A nanobody against ribosomal protein uS8

The surface covered by this nanobody lay on bacterial uS8, a protein of the small ribosomal subunit. It took in the end of a helix, parts of the strands and several loops, and it mixed polar and charged side chains with nonpolar ones. All structures and outcomes here came from computational prediction, and none was checked by experiment.

Target sequence: MSLQDPIADMLTRIRNGGRAEMSQVMIRSSKSCQGVAEVLKDEGYIEDYDVIDDGKQGLIRIKLRYTLAGDPVITELQRVSKPGCRIYRGADELPEVLGGLGVSIISTSKGIMSDKNCRKDNVGGEVICTVS

Starting nanobody: QVQLVESGGGSVQAGGSLRLSCAASGSISSIIIMAWFRQAPGKGREGVAVIYVGKYYADAVKGRFTISQDNAKNTLYLQMNSLKPEDTAMYYCAAAKKVKGIFRGKLDDLFDYWGQGTQVTVSS

Folding the sequences together gives this model.
Amino acid sequence: MSLQDPIADMLTRIRNGGRAEMSQVMIRSSKSCQGVAEVLKDEGYIEDYDVIDDGKQGLIRIKLRYTLAGDPVITELQRVSKPGCRIYRGADELPEVLGGLGVSIISTSKGIMSDKNCRKDNVGGEVICTVS
Amino acid sequence: QVQLVESGGGSVQAGGSLRLSCAASGSISSIIIMAWFRQAPGKGREGVAVIYVGKYYADAVKGRFTISQDNAKNTLYLQMNSLKPEDTAMYYCAAAKKVKGIFRGKLDDLFDYWGQGTQVTVSS
């Protein structure tokens, strides 16, 4: 629980949930965390997510995805931009994870997007995290 | 440790199809990325298709080639349709056990294990 960096908290809960072989994890809802979850779902790193009304701020329920062998699909999940050290990149400077096999998640004027969609739309932004 | 053996190559007329297979054996339980690469005469080795979290294709083969795998048989496939003379190359199966974070290396640097290759020749 940290109001200073809700995205870092989200990423930590996802990593810890995968290591503990949990079927799902609960994340405090916010627009930015929902955007990250949407990219993770679209890129296949999580099975699904939904938003649950808990009578307060709301929760994001993330259904974690595992290989047939039982290992987490997400092998690396790394925060890049931090409150004290923001990292911005133009569309042509976005990090390419694993030679294009992984994903950078970017906060842009058009919303939270994958690096692939950023390059397609020729838009840059704040590099939130990398996933592989 | 890990052995990769390709098969299914051969000669075919332009517009034809071939299906490549790559049988994986040995210490394969921790393999998480598999791929097909190709090398045409006088050119560098290039990635063709990768299977990881999703399936990824070189622009030159999108819509014509399909990568797939059968985990029960530990076999990787490449279905190649609408073949063109420029698809002529030695095709290699590759595999990797670990995933590294951000880096700027070539795609083939991610792969630890390589097969011997199978020749595909497409005549006009």
């Amino acid at each position: 629980m940290s109001l200073q960096d809700p995205i870092a908290d989200m990423l930590t809960r996802i990593r810890n949930g995968g290591r503990a072989e949990m079927s799902q994890v609960m994340i405090r809802s916010s627009k930015s965390c929902q955007g990250v979850a949407e990219v993770l779902k679209d890129e296949g790193y999580i099975e699904d997510y939904d938003v649950i009304d808990d009578g307060k701020q709301g929760l994001i329920r993330i259904k974690l995805r595992y290989t047939l062998a039982g290992d987490p699909v997400i092998t690396e999940l790394q925060r890049v931009s931090k409150p004290g050290c923001r990292i911005y990149r133009g569309a042509d400077e976005l990090p390419e994870v694993l030679g294009g096999l992984g994903v950078s998640i970017i906060s842009t004027s058009k919303g939270i997007m994958s690096d692939k969609n950023c390059r397609k739309d020729n838009v840059g932004g704040e590099v939130i995290c990398t996933v592989s | 440790q890990v052995q990769l053996v390709e098969s299914g190559g051969g000669s075919v007329q332009a517009g034809g199809s071939l299906r490549l297979s790559c049988a994986a054996s040995g210490s394969i339980s921790s393999i998480i990325i598999m791929a097909w690469f190709r090398q045409a005469p006088g050119k560098g080795r290039e990635g063709v298709a990768v299977i990881y979290v999703g399936k990824y294709y070189a622009d030159a083969v999108k819509g014509r080639f399909t990568i797939s795998q059968d985990n029960a048989k530990n076999t990787l496939y490449l279905q190649m349709n609408s073949l063109k003379p420029e698809d002529t190359a030695m095709y290699y199966c590759a595999a990797a056990k670990k995933v590294k974070g951000i880096f700027r290396g070539k795609l083939d640097d991610l792969f630890d294990y390589w097969g011997q290759g199978t020749q595909v020749t497409v005549s006009s």

Residues were numbered sequentially along each chain, without an antibody numbering scheme. Each design was made from, and compared with, the best one so far, called the parent. The starting nanobody, the first parent, could not be placed on the target with confidence.

The replacement I32R, in CDR1, improved predicted binding and was kept. The nanobody now had a defined position, with R32 hydrogen-bonded to the target's T75 and to the backbone of its V73. Arginine offers hydrogen-bond donors at the end of a long side chain, which isoleucine lacks, and these probably helped to anchor the loop.

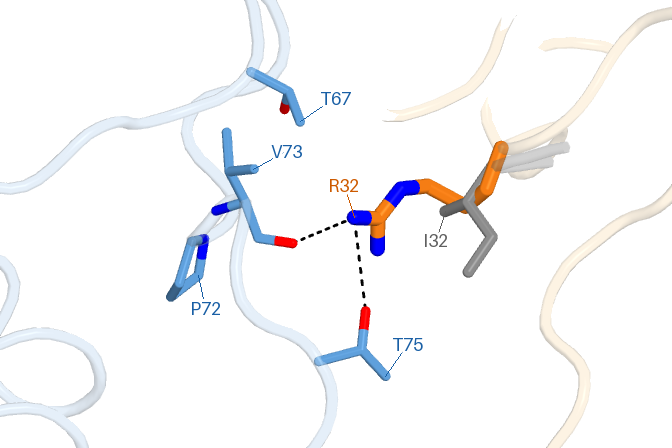
I32R near target residues T67, P72, V73 and T75, with the old side chain in gray, the new one in orange and the target's residues in blue. These views use one predicted model apiece and draw its polar contacts as dashes; the discussion ignores those that don't recur across predictions.

G101Y, in CDR3, scored below the parent and was dropped. The glycine's backbone had formed a hydrogen bond with the target's E76. Tyrosine lost that bond and only grazed the target's L98, which also lost its contact with the binder's Y52. The loop may have needed glycine's flexibility or small size to approach E76.

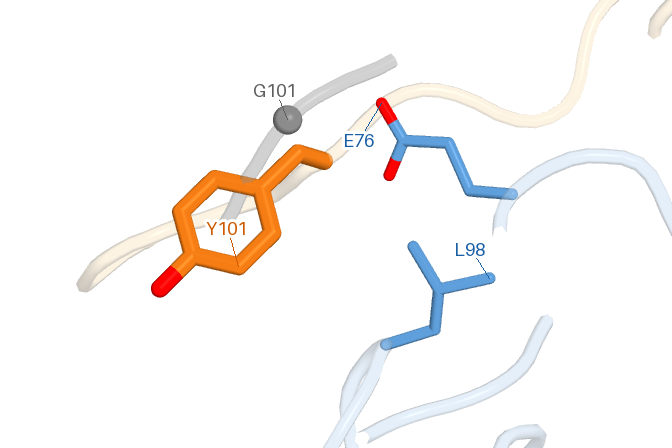
G101Y with target residues E76 and L98.

G54I, in CDR2, was predicted to stabilize the complex and was carried forward. Glycine had made no consistent contact, and isoleucine merely brushed the target's E43 and G44. So light a touch hardly explained the gain, although a branched residue may also have restricted the loop's motion.

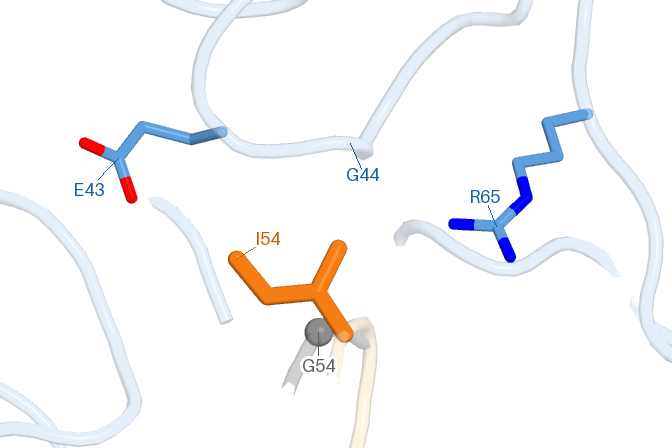
G54I with target residues E43, G44 and R65.

With Y56F, also in CDR2, the nanobody was expected to be a stronger binder, and it became the parent. Tyrosine had rested against the target's L101 and hydrogen-bonded to its backbone, whereas phenylalanine kept only the nonpolar contact. A hydroxyl gives up water to enter an interface, and this bond perhaps did not repay that cost.

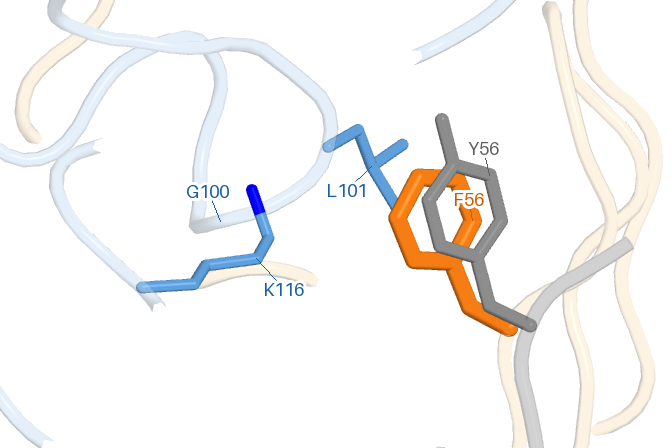
Y56F with target residues G100, L101 and K116.

I33F, in CDR1, sharply reduced predicted binding and was set aside. Both isoleucine and phenylalanine lay against the target's L101, so the contacts offered no clear explanation. The larger ring may have fitted poorly among the binder residues then surrounding it.

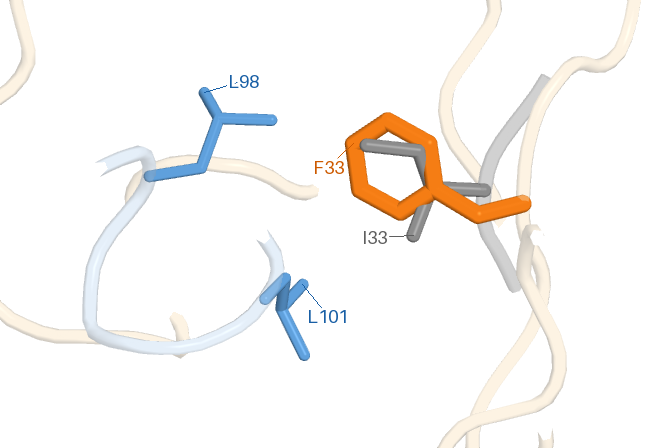
I33F with target residues L98 and L101.

F56N scored far below the parent and was discarded. Asparagine found a hydrogen bond to the target's K116 but gave up the packing on its L101, and the binder's K98 came away from the target's T75. A small polar side chain was apparently a poor substitute for a ring covering the leucine.

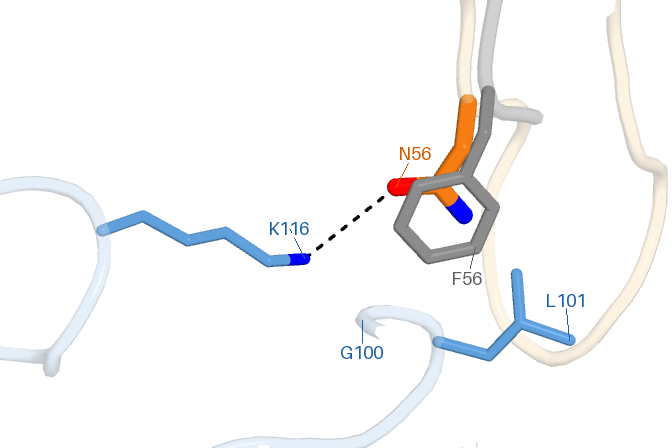
F56N with target residues G100, L101 and K116.

The combination I33F/K98F/V99P, spanning CDR1 and CDR3, improved predicted binding, and all three replacements passed into the new parent. Where the binder's K98 had touched only T75 of the target, F98 spread across T75, E76, L98 and S132. F33 reached the target's L98 as well as L101. P99 lay on that same L98, as valine had, while the binder's L110 drew back from it.

No single replacement could be credited. Since I33F alone had been very unfavorable, its effect may have depended on the altered CDR3, or the other replacements may have outweighed it.

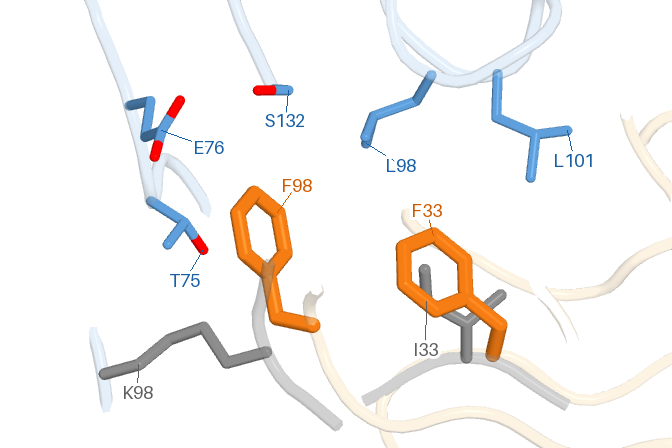
K98F and I33F with target residues T75, E76, L98, L101 and S132.

P99F was predicted to destabilize the complex greatly, and proline stayed. Phenylalanine still met the target's L98, but the binder's neighboring F98 no longer did. Compared with proline or the earlier valine, the bulky ring probably crowded this spot and displaced its neighbor.

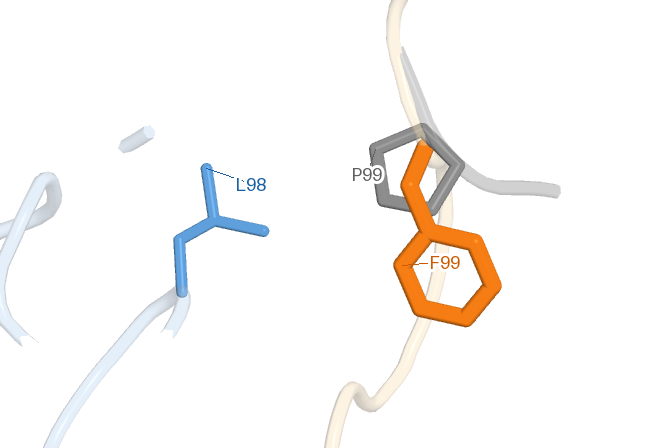
P99F with target residue L98.

F98N gave what was expected to be a much weaker binder and was not kept. The broad contact with the target's T75, E76, L98 and S132 shrank to a faint touch on T75. The binder's R32 gained contact with the target's T67, evidently without compensating. Asparagine seemed too small and polar to cover the area that the ring had occupied.

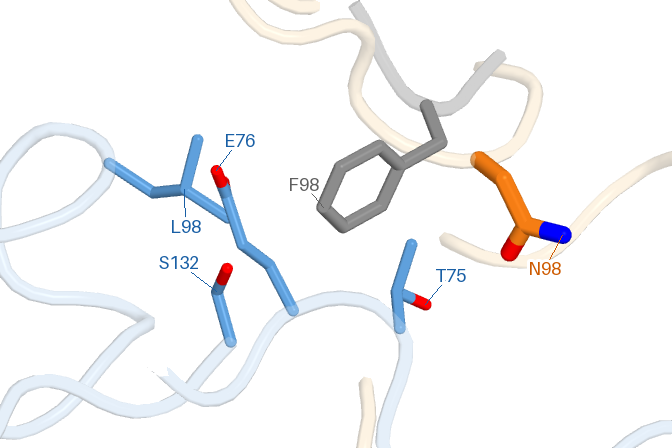
F98N with target residues T75, E76, L98 and S132.

Predicted binding fell with R32F, so arginine remained. Phenylalanine could form neither the hydrogen bond to the target's V73 backbone nor the one to its T75, which it scarcely reached. The binder's framework residue N71 also parted from the target's L68. Together with the original isoleucine, this suggested that position 32 needed polar groups more than nonpolar bulk.

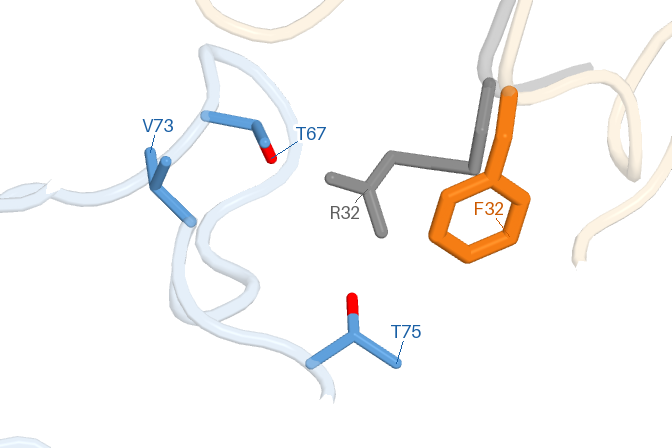
R32F with target residues T67, V73 and T75.

Y52G, in CDR2, scored far below the parent and was rejected. Tyrosine had lain across the target's L98 and L101, and without it the nanobody could no longer be placed reliably. Removing the ring probably left a gap in the nonpolar core of the interface, and glycine may also have loosened the loop.

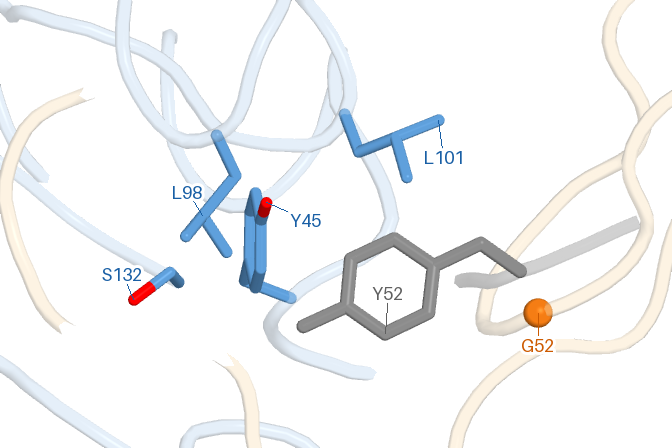
Y52G with target residues Y45, L98, L101 and S132.

L110I, in CDR3, left predicted binding essentially unchanged, and the parent was retained. Leucine had only skimmed the target's L98 and L101, while isoleucine sat more closely against both. The closer contact brought no evident benefit, perhaps because other binder residues already covered these leucines.

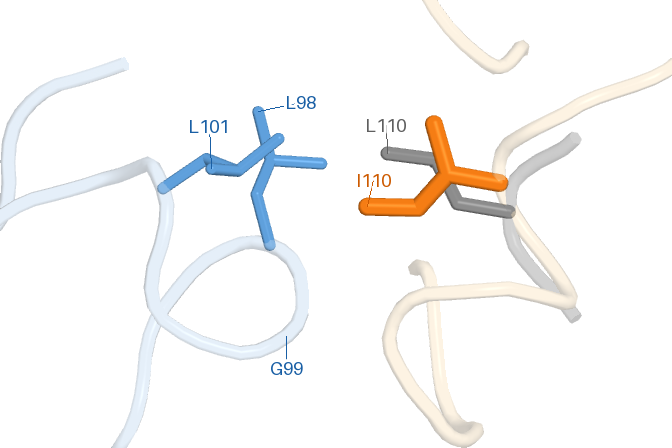
L110I with target residues L98, G99 and L101.

V53L, in CDR2, was predicted to destabilize the complex and was dropped. Like valine, leucine nestled against the target's G44, Y45 and V73, but the backbone hydrogen bond to the target's R65 disappeared. Although the binder's I54 settled onto E43, its Y52 left both target leucines, L98 and L101, and its N71 left L68. The longer side chain probably pushed CDR2 out of position.

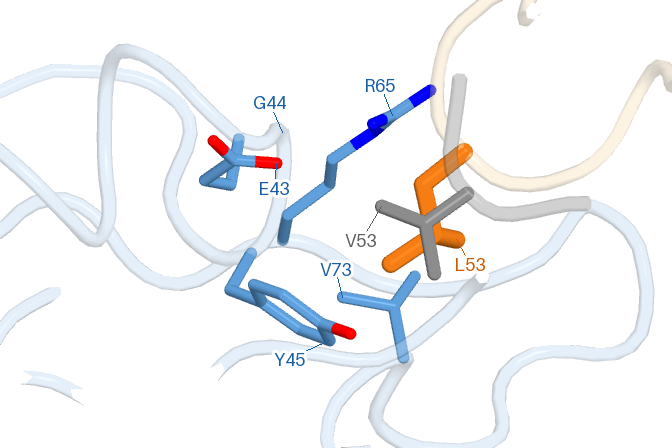
V53L with target residues E43, G44, Y45, R65 and V73.

With Y52W, predicted binding was greatly reduced, and tyrosine was retained. Tryptophan lay against the target's V73 instead of L98 and L101. Around it, the binder's R32 lost its bond to the V73 backbone, while the binder's V53 and F98 lost contact with the target's Y45 and E76, respectively. Since glycine had also fared badly, the site appeared to suit a ring of about tyrosine's size.

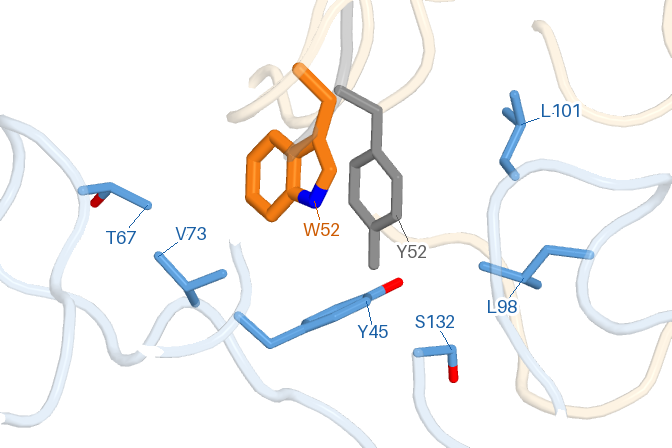
Y52W with target residues Y45, T67, V73, L98, L101 and S132.

F98Y scored about level with the parent, which kept its phenylalanine. Tyrosine preserved the packing on the target's T75, E76, L98 and S132 and added a hydrogen bond to S132. The ring seemed to supply what mattered, with the new bond perhaps just offsetting the hydroxyl's loss of water.

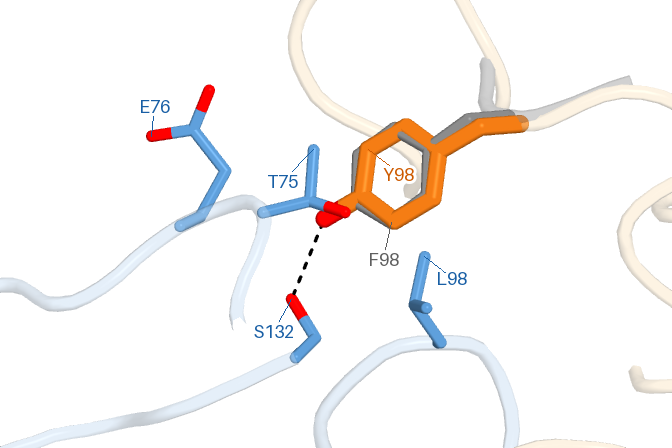
F98Y with target residues T75, E76, L98 and S132.

The I54Y design was expected to be a far weaker binder and was discarded. Isoleucine had made only glancing contact with the target's E43 and G44, yet with tyrosine no dependable arrangement of the complex emerged. There were thus no new contacts to interpret, though a large ring may not have fitted so near the target's backbone.

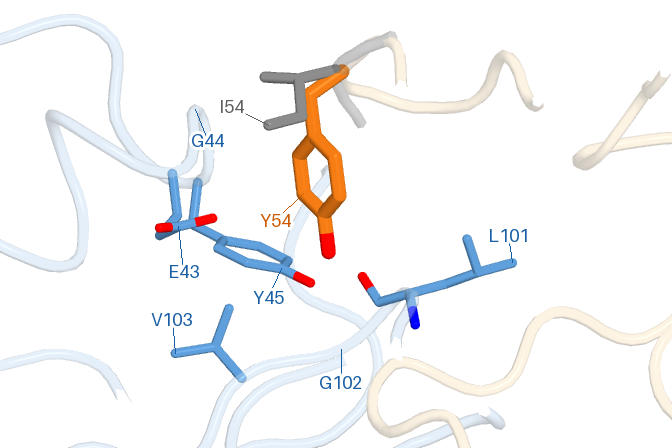
I54Y, laid onto the parent's pose, with target residues E43, G44, Y45, L101, G102 and V103.

I54N/F56K/F98T reduced predicted binding severely, and none of these replacements was kept. Polar side chains took the place of the isoleucine beside the target's E43 and G44, the ring on its L101, and the ring spanning its T75, E76, L98 and S132. The nanobody's position again became uncertain. The loss could not be assigned to one replacement, but it agreed with the earlier results for asparagine at binder positions 56 and 98.

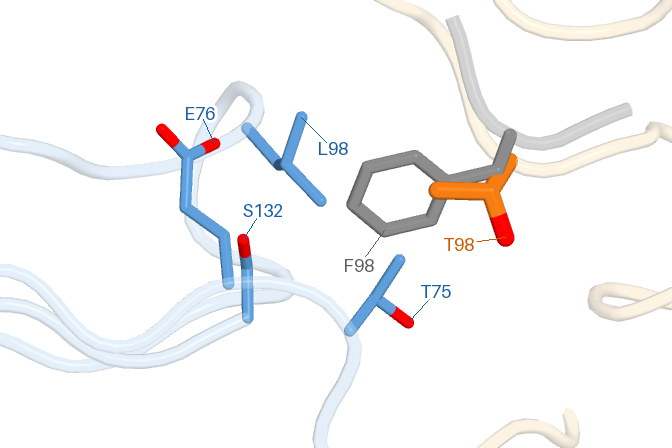
F98T with target residues T75, E76, L98 and S132.

F56Y, a return to the starting residue, scored below the parent and was not adopted. Tyrosine kept the contact with the target's L101 and restored the hydrogen bond to its backbone. The modelled preference for phenylalanine therefore held even after CDR1 and CDR3 had changed, again suggesting that the hydroxyl cost more than its bond returned.

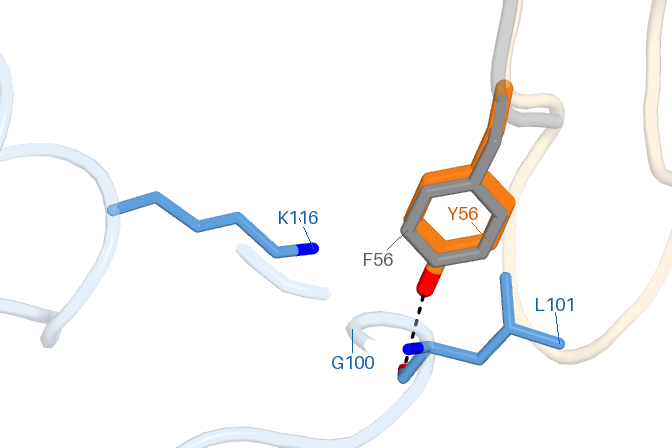
F56Y with target residues G100, L101 and K116.

The best design overall carried I32R/I33F/G54I/Y56F/K98F/V99P. It scored far above the starting nanobody, and its interface was predicted with confidence.

Final nanobody: QVQLVESGGGSVQAGGSLRLSCAASGSISSIRFMAWFRQAPGKGREGVAVIYVIKFYADAVKGRFTISQDNAKNTLYLQMNSLKPEDTAMYYCAAAKFPKGIFRGKLDDLFDYWGQGTQVTVSS

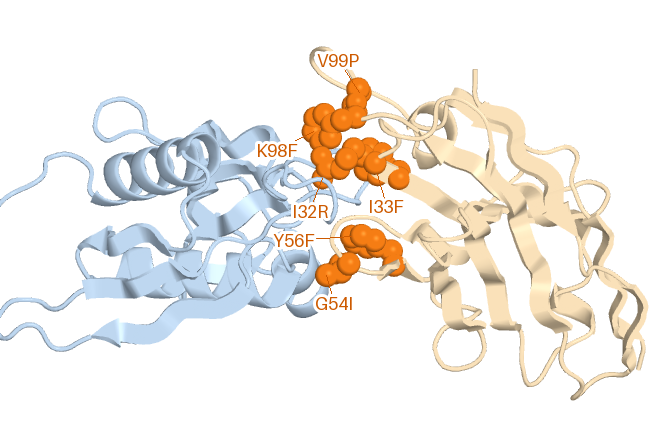
The whole final complex, with the target in pale blue, the binder in pale orange and the side chains that differ from the start as orange spheres.

The predictions favored a binder that enclosed the target's L98 and L101 in well-fitted nonpolar side chains. The binder's F33 and Y52 met both leucines, its P99 and F103 met L98, and its V50, F56 and L107 met L101. Tyrosine was preferred at binder position 52, phenylalanine at 56, and either ring at 98, where it stretched from the target's L98 to T75, E76 and S132. Phenylalanine at 33 was favored only in company with the CDR3 replacements. Around this core, the favored binder residues were arginine at 32 for hydrogen bonds to the target's V73 and T75, a compact valine at 53 that let the backbone reach the target's R65, isoleucine at 54 and glycine at 101.

The predictions disfavored extra bulk at binder positions 52, 53, 54, 99 and 101, removal of the ring at 52, and small polar residues at 56 and 98. An added hydrogen bond was no guarantee of better predicted binding, least of all when it came at the expense of covering the target's leucines.